The target is a bacterial methylated-DNA–protein-cysteine methyltransferase: MTEKPEKRNFFQDVYEVVEQIPAGRVTSYGAIASYLGSKGSARMVGWALIASHPAIKIPAHRVVNRIGMLTGSQHFDSPNAMQERLEQEGVKVENNQVVDFQKLFWDPAKELL

The starting binder is a nanobody, numbered sequentially rather than by an antibody scheme: EVQLVESGGGVVQPGGSLRLSCAASGFTISTYTMYWYRQAAGIERELIASIFWGGDTYYVDSVKGRFTISRDNSENTMYLQMNSLRAEDTGLYYCARVRTGGTIRTYKSLEDLYYWGQGTLVTVSS

Co-folded model of the target and the binder:
Amino acid sequence: MTEKPEKRNFFQDVYEVVEQIPAGRVTSYGAIASYLGSKGSARMVGWALIASHPAIKIPAHRVVNRIGMLTGSQHFDSPNAMQERLEQEGVKVENNQVVDFQKLFWDPAKELL
Amino acid sequence: EVQLVESGGGVVQPGGSLRLSCAASGFTISTYTMYWYRQAAGIERELIASIFWGGDTYYVDSVKGRFTISRDNSENTMYLQMNSLRAEDTGLYYCARVRTGGTIRTYKSLEDLYYWGQGTLVTVSS
């Protein structure tokens, strides 16, 4: 019997939430962590997304920090990749920050219930 | 034109070490996230390590602590130092970079997402 580490199960939960974020919307690392019952684990959500691979086809580009900054961009395929993916979905980005962040914010605690 | 050429594969005994190289041309290696994949017989290619354009690294659990990814920007080359090799590490090792101008959602398969090298064979046997 193979026992999975706690981090591996949490990573899968993160991926399942991220897959539900609609195109044109964004959420935050902290909102995902709160939804999964892991308060204070926004950093772990970030690590789960770093561990994801593009072939898994999750929209990691739709996850930003609590003020709409593209802090995860350094872990995409190239410096512009995260912004380009958001802009292709109609999400405007200026100075590494989502424009109208509060309007575009998708809270999994509200949307997935 | 973007080209990736892997080298350094060979036959080693369990517990041995190898260093793989991925020589890049047609782009500056430090401006892209670079990946190492491996493919065992009968299995799809699997990601094993990444070096992000910003310099951070990622390893899957099965190689963490044994493999080290790095790059030498002056030689435009990425490396994979493989220590404590095991039989299950046997396979064809590829380096990869995302295709120019594409997003992950415009490609239908893993082979279409990246530029790939030809692969270098690593065989771990006694």

The site centres on the target's loop from Ser73 to Pro79 and a neighbouring stretch beginning at Ile50. The nanobody meets it mainly through its binding loops, CDR1, CDR2 and CDR3. All structures and binding effects here are computed, not measured, and may be mistaken.

Is the variant with histidine in place of Thr31 and isoleucine in place of Leu110 a stronger binder?

Prediction: No, it is weaker. Thr31 in CDR1 only grazes target Asp77 to Pro79, and Leu110 in CDR3 grazes target Ala55. The variant cannot be placed reliably on the target, and such faint contacts do not explain why.

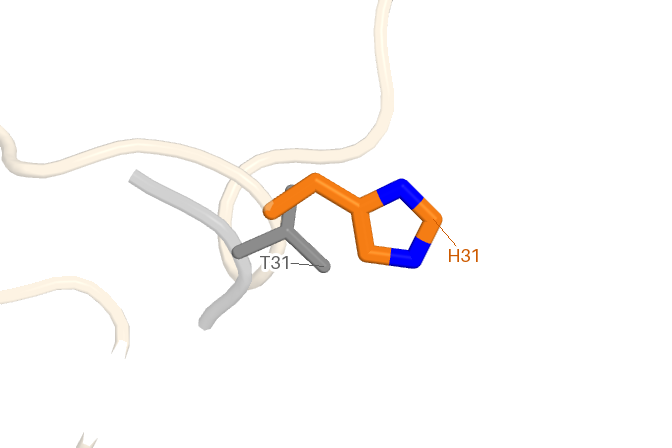
Histidine in place of Thr31, with the old side chain gray and the new orange; target residues, blue in other close-ups, are too distant to appear. In every panel, a dashed line is a polar contact in that particular model; the description keeps to bonds found in a majority of the models.

Would the variant with leucine in place of Tyr35 and valine in place of Phe52 outcompete the starting design?

Prediction: No, it would plausibly lose badly. Tyr35 in CDR1 hydrogen-bonds to target Asp77, and Phe52 in CDR2 rests against target Ile50 and His75. Leucine has no hydroxyl and valine has less reach, and either could explain why no dependable complex emerges.

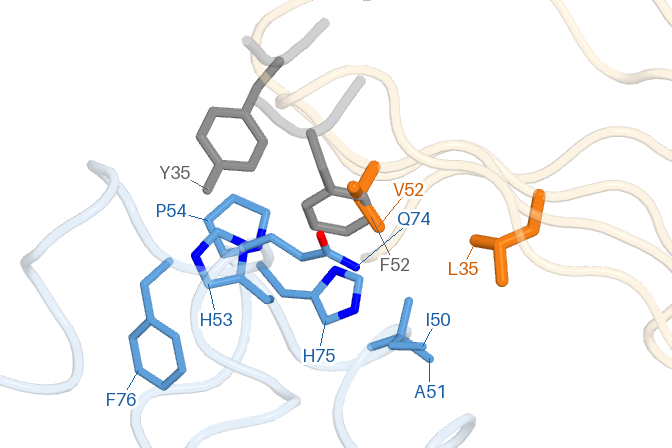
Leucine in place of Tyr35 and valine in place of Phe52, near target Ile50, His53 and His75.

Would methionine in place of Tyr35, with tyrosine in place of Trp53, mature affinity?

Prediction: No, affinity erodes sharply. Trp53 in CDR2 lies along the target's loop, hydrogen-bonding to the backbone of Ser73, Phe76 and Ser78. The variant's position is uncertain, but tyrosine probably cannot copy that fit, and methionine is a poor partner for target Asp77.

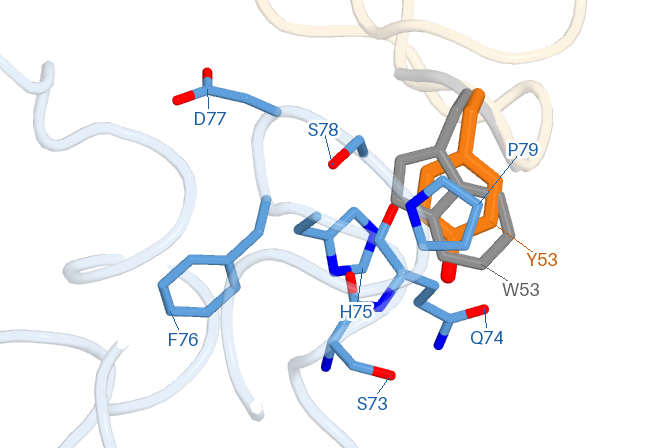
Tyrosine in place of Trp53, overlaid on the earlier pose beside target Ser73 to Pro79.

Is tyrosine in place of Thr31, with tryptophan in place of Tyr114, beneficial, detrimental or neutral?

Prediction: Detrimental. Both original residues are peripheral, with Tyr114 in CDR3 just brushing target His53 and Pro54. The added bulk may fit poorly, though there is no trustworthy structure to confirm it.

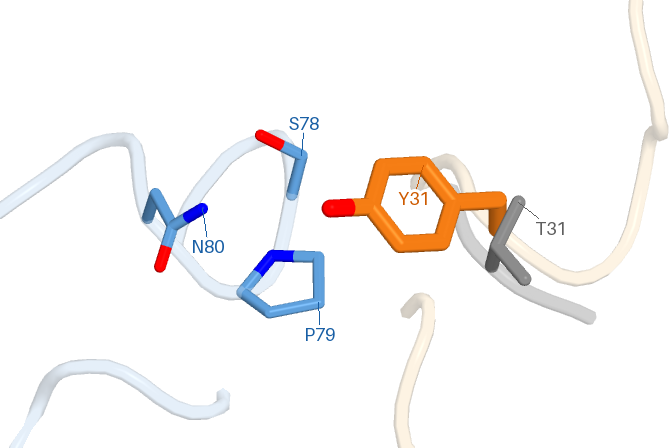
Tyrosine in place of Thr31, near target Ser78, Pro79 and Asn80.

Does threonine in place of Gly101, with glycine in place of Arg105, make a stronger binder?

Prediction: Yes, stronger. Neither original CDR3 residue touches the target consistently. Thr101 now skims the target around Asp77 and Glu84, and Gly105 skims its Lys57 and Arg85. Meanwhile, binder Tyr107 gains a hydrogen bond to the backbone of target Ala55 and leans on Lys57. Glycine's flexibility, or losing a positive charge near basic target residues, may help the loop settle. Both substitutions are kept in the best design so far.

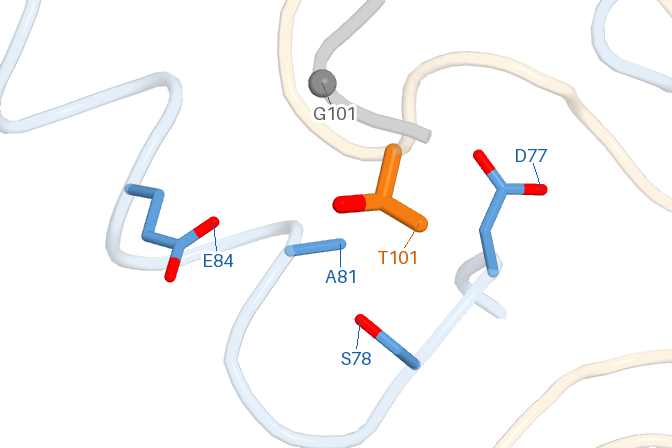
Threonine in place of Gly101, near target Asp77, Ser78, Ala81 and Glu84.

Would the variant with methionine in place of Trp53 and phenylalanine in place of Tyr107 outcompete the best design so far?

Prediction: No, it would likely lose by a wide margin. The substitutions remove the indole NH and the hydroxyl that bond to the target's backbone, which may be why no clear binding arrangement is found.

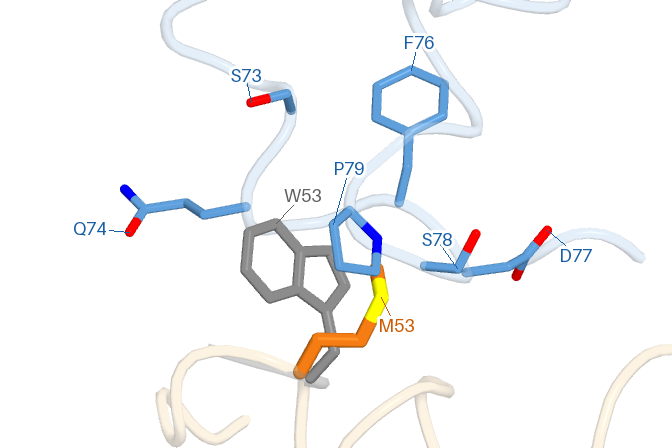
Methionine in place of Trp53, overlaid on the earlier pose near target Ser73, Phe76 and Ser78.

Would serine in place of both Thr31 and Thr33 count as affinity maturation?

Prediction: Yes, affinity improves. Each CDR1 residue sheds a methyl group but keeps its contacts: Ser31 stays peripheral, while Ser33 still hydrogen-bonds to the backbone of target Phe76 and Asp77. Binder Tyr114 settles against target Pro54, and binder Trp53 loses its bond to target Phe76. The contacts offer no clear cause for the gain. Both serines carry forward.

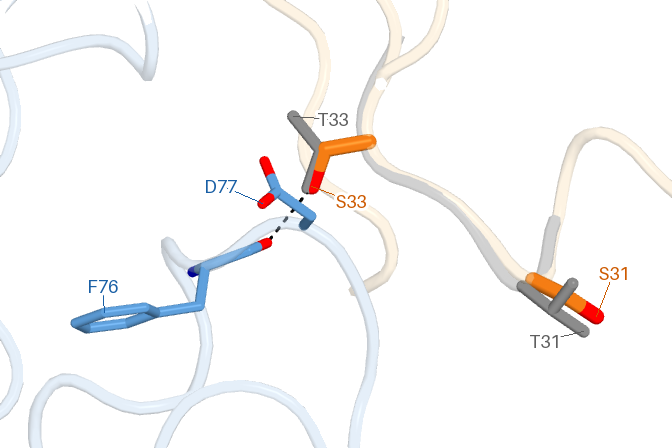
Serine in place of Thr31 and Thr33, with target Phe76 and Asp77.

Which label fits aspartate in place of Trp53, asparagine in place of both Val98 and Gly102, and methionine in place of Tyr107: beneficial, detrimental or neutral?

Prediction: Severely detrimental. In CDR3, Val98 sits against target Pro54 and Asp77, while Gly102 brushes the target helix bearing Glu84. The variant has no convincing placement. Losing the binder's Trp53 and Tyr107 rings is a plausible cause, but the four effects cannot be separated.

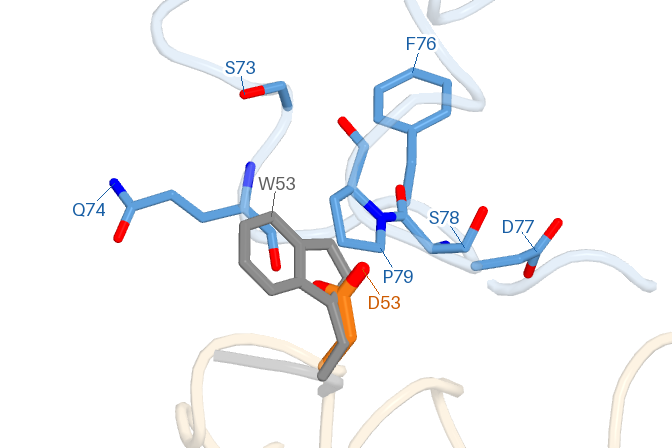
Aspartate in place of Trp53, overlaid on the earlier pose near target Ser73, Asp77 and Ser78.

Is the variant with threonine in place of Phe52 and aspartate in place of Gly105 a stronger binder?

Prediction: No, it is far weaker. Its geometry is unresolved, but small, polar threonine probably cannot cover target Ile50 and His75 as phenylalanine does. Any attraction between the new aspartate and target Lys57, which Gly105 grazes, seems not to compensate.

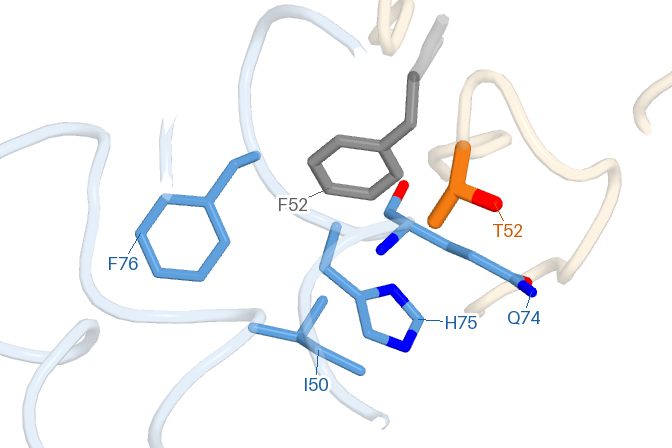
Threonine in place of Phe52, near target Ile50 and His75.

With asparagine in place of Tyr35, aspartate in place of Gly102, glutamate in place of Gly105 and leucine in place of Tyr114, would the variant outcompete the best design so far?

Prediction: No, it would plausibly fall far behind. Both tyrosines rest on target Pro54, and asparagine may be too short to inherit Tyr35's bond to target Asp77. Replacing the glycines could also constrain CDR3. The modelled complex is too uncertain to decide among these explanations.

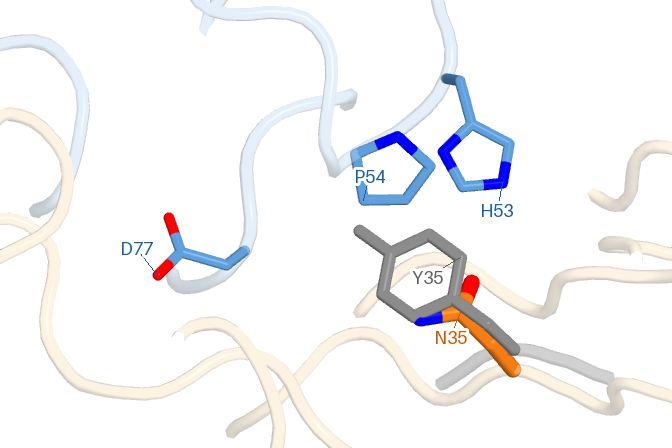
Asparagine in place of Tyr35, near target His53, Pro54 and Asp77.

Would lysine in place of Thr101, with isoleucine in place of Tyr107, mature affinity?

Prediction: No, affinity drops steeply. Lys101 loses threonine's light contacts. Ile107 makes a main-chain hydrogen bond to target Lys57, but lacks tyrosine's bond to target Ala55 and its packing against both residues, probably a costly loss. Binder Ile104 also leaves target Pro54, although binder Tyr32 gains contact with target Ser78.

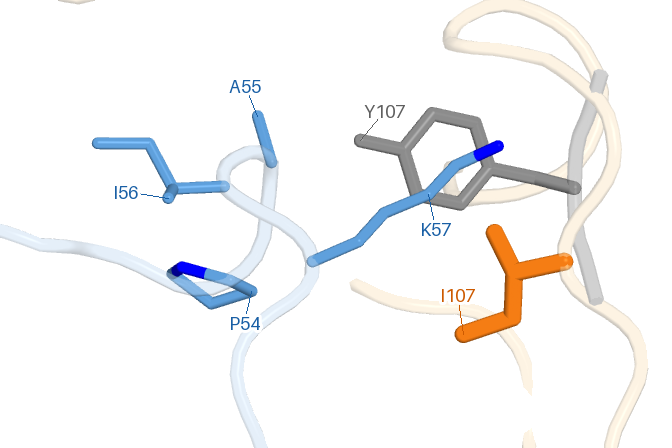
Isoleucine in place of Tyr107, beside target Pro54 to Lys57.

Is tyrosine in place of Gly54, with tryptophan in place of Val98, beneficial, detrimental or neutral?

Prediction: Strongly detrimental. Gly54 in CDR2 just reaches target Gln74, and Val98 already fits against target Pro54 and Asp77. Large rings may crowd these spots, which would explain why the variant finds no reliable fit.

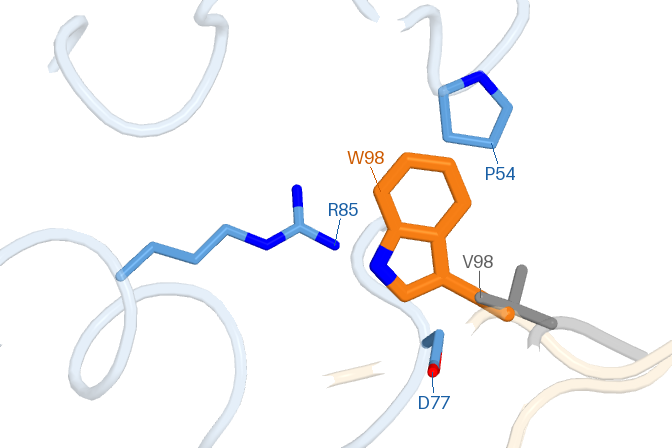
Tryptophan in place of Val98, near target Pro54, Asp77 and Arg85.

Does asparagine in place of Tyr32, with tryptophan in place of Thr101, give a stronger binder?

Prediction: No, a much weaker one. Tyr32 in CDR1 brushes target Asp77 and Ser78, whereas asparagine reaches only Asp77. Trp101 presses on both more closely than threonine does, yet binder Ile104 and Tyr114 lose their packing against target Pro54. A local gain may come at the expense of the rest of CDR3.

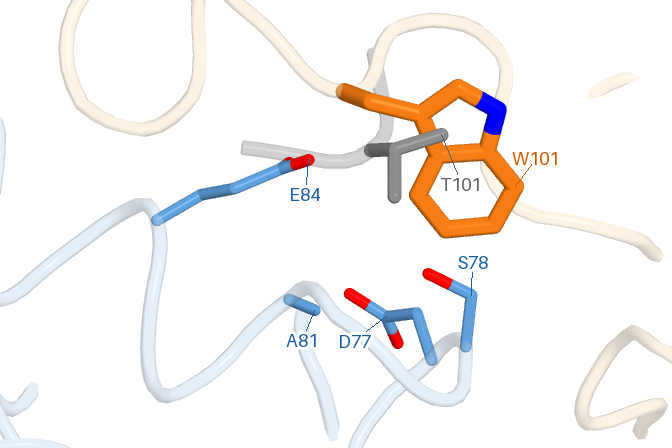
Tryptophan in place of Thr101, near target Asp77, Ser78, Ala81 and Glu84.

Would the variant with methionine in place of Leu113 and phenylalanine in place of Tyr114 outcompete the best design so far?

Prediction: No, plausibly it would lose. Both CDR3 positions still meet target Pro54, and Met113 keeps leucine's contact with target Ala55. However, binder Tyr107 loses its hydrogen bond and packing with Ala55, suggesting that even conservative substitutions can unsettle another part of the loop.

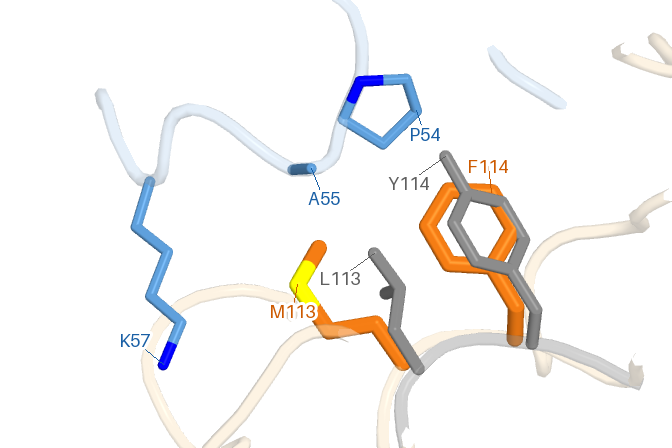
Methionine in place of Leu113 and phenylalanine in place of Tyr114, near target Pro54, Ala55 and Lys57.

Would proline in place of Gly102, serine in place of Thr103, glycine in place of Ile104 and arginine in place of Leu113 mature affinity?

Prediction: Yes, together they mature it. Where Leu113 lies against target Pro54 and Ala55, Arg113 forms a salt bridge with target Asp77 and a hydrogen bond to the backbone of target His53. Its long, positively charged side chain suits both an acid and a backbone carbonyl.

The other CDR3 positions withdraw: Pro102 retains only a glancing contact with target Gln88, Ser103 loses threonine's touch there, and Gly104 gives up isoleucine's contact with target Pro54. The binder shifts, bringing its Tyr32 against target Ser78. Its Tyr35 trades packing against target Pro54 for His53, its framework Leu47 does the reverse, and its Val98 leaves Pro54. Arginine is a tempting explanation, but no variant isolates it. All four substitutions are kept.

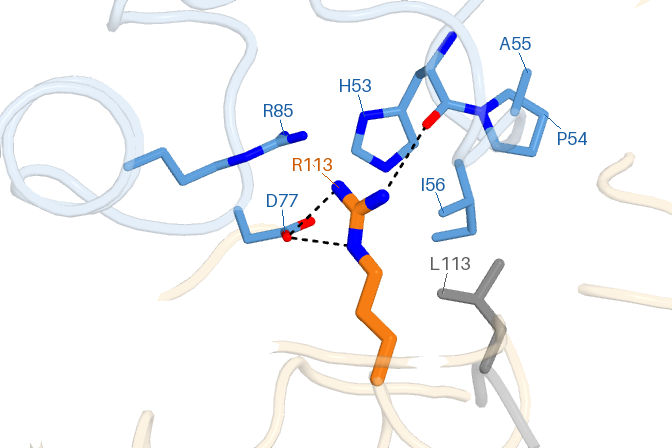
Arginine in place of Leu113, near target His53, Pro54, Ala55 and Asp77.

Which label fits threonine in place of Asp56 with tyrosine in place of Val98: beneficial, detrimental or neutral?

Prediction: Detrimental, by a large margin. Asp56 in CDR2 hydrogen-bonds to target His75, and Val98 abuts target Asp77. Threonine may lose the bond and tyrosine may be too bulky, though the variant's placement is too doubtful to tell.

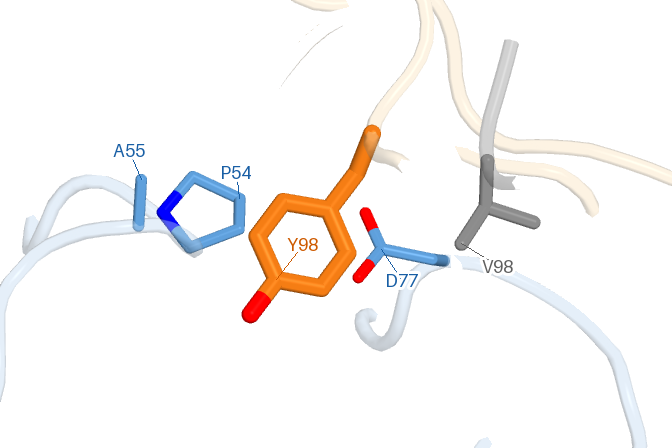
Tyrosine in place of Val98, near target Pro54, Ala55 and Asp77.

The best design overall therefore carries Ser31, Ser33, Thr101, Pro102, Ser103, Gly104, Gly105 and Arg113. It is predicted to bind far better than the starting design, with moderate confidence in its modelled interface.

Its sequence is: EVQLVESGGGVVQPGGSLRLSCAASGFTISSYSMYWYRQAAGIERELIASIFWGGDTYYVDSVKGRFTISRDNSENTMYLQMNSLRAEDTGLYYCARVRTTPSGGTYKSLEDRYYWGQGTLVTVSS

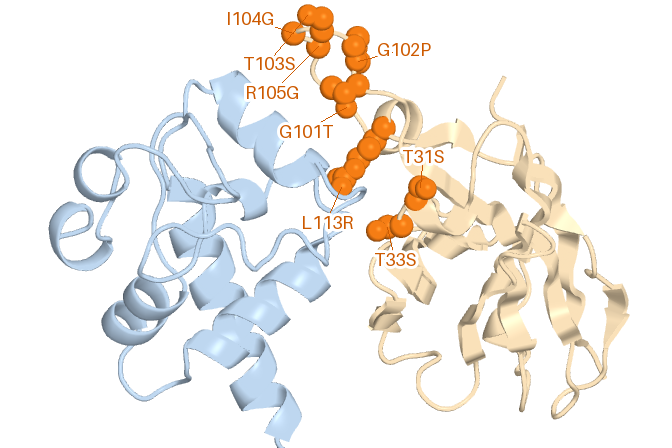
The final complex, with the target pale blue, the binder pale orange and the substituted side chains as orange spheres.

What, then, does this target want from a binder? The predictions favor surrounding its Asp77 with a small hydroxyl residue at binder position 33, a hydrogen-bonding tyrosine at 35, a compact valine at 98 and a salt-bridging arginine at 113. In CDR2 they favor keeping Trp53 along the target's loop, Phe52 over target Ile50 and His75, and Asp56 as a partner for that histidine. In CDR3 they favor small residues from 101 to 105 and tyrosine at 114, which ends up hydrogen-bonded to target His53. Every variant replacing binder Tyr107 also fares poorly, although it is not among the final design's main contacts.

The predictions argue against shrinking the aromatics at binder positions 35, 52 and 53, or adding bulky rings at 31, 98 and 101. Because every variant combines substitutions, each of these preferences remains an inference.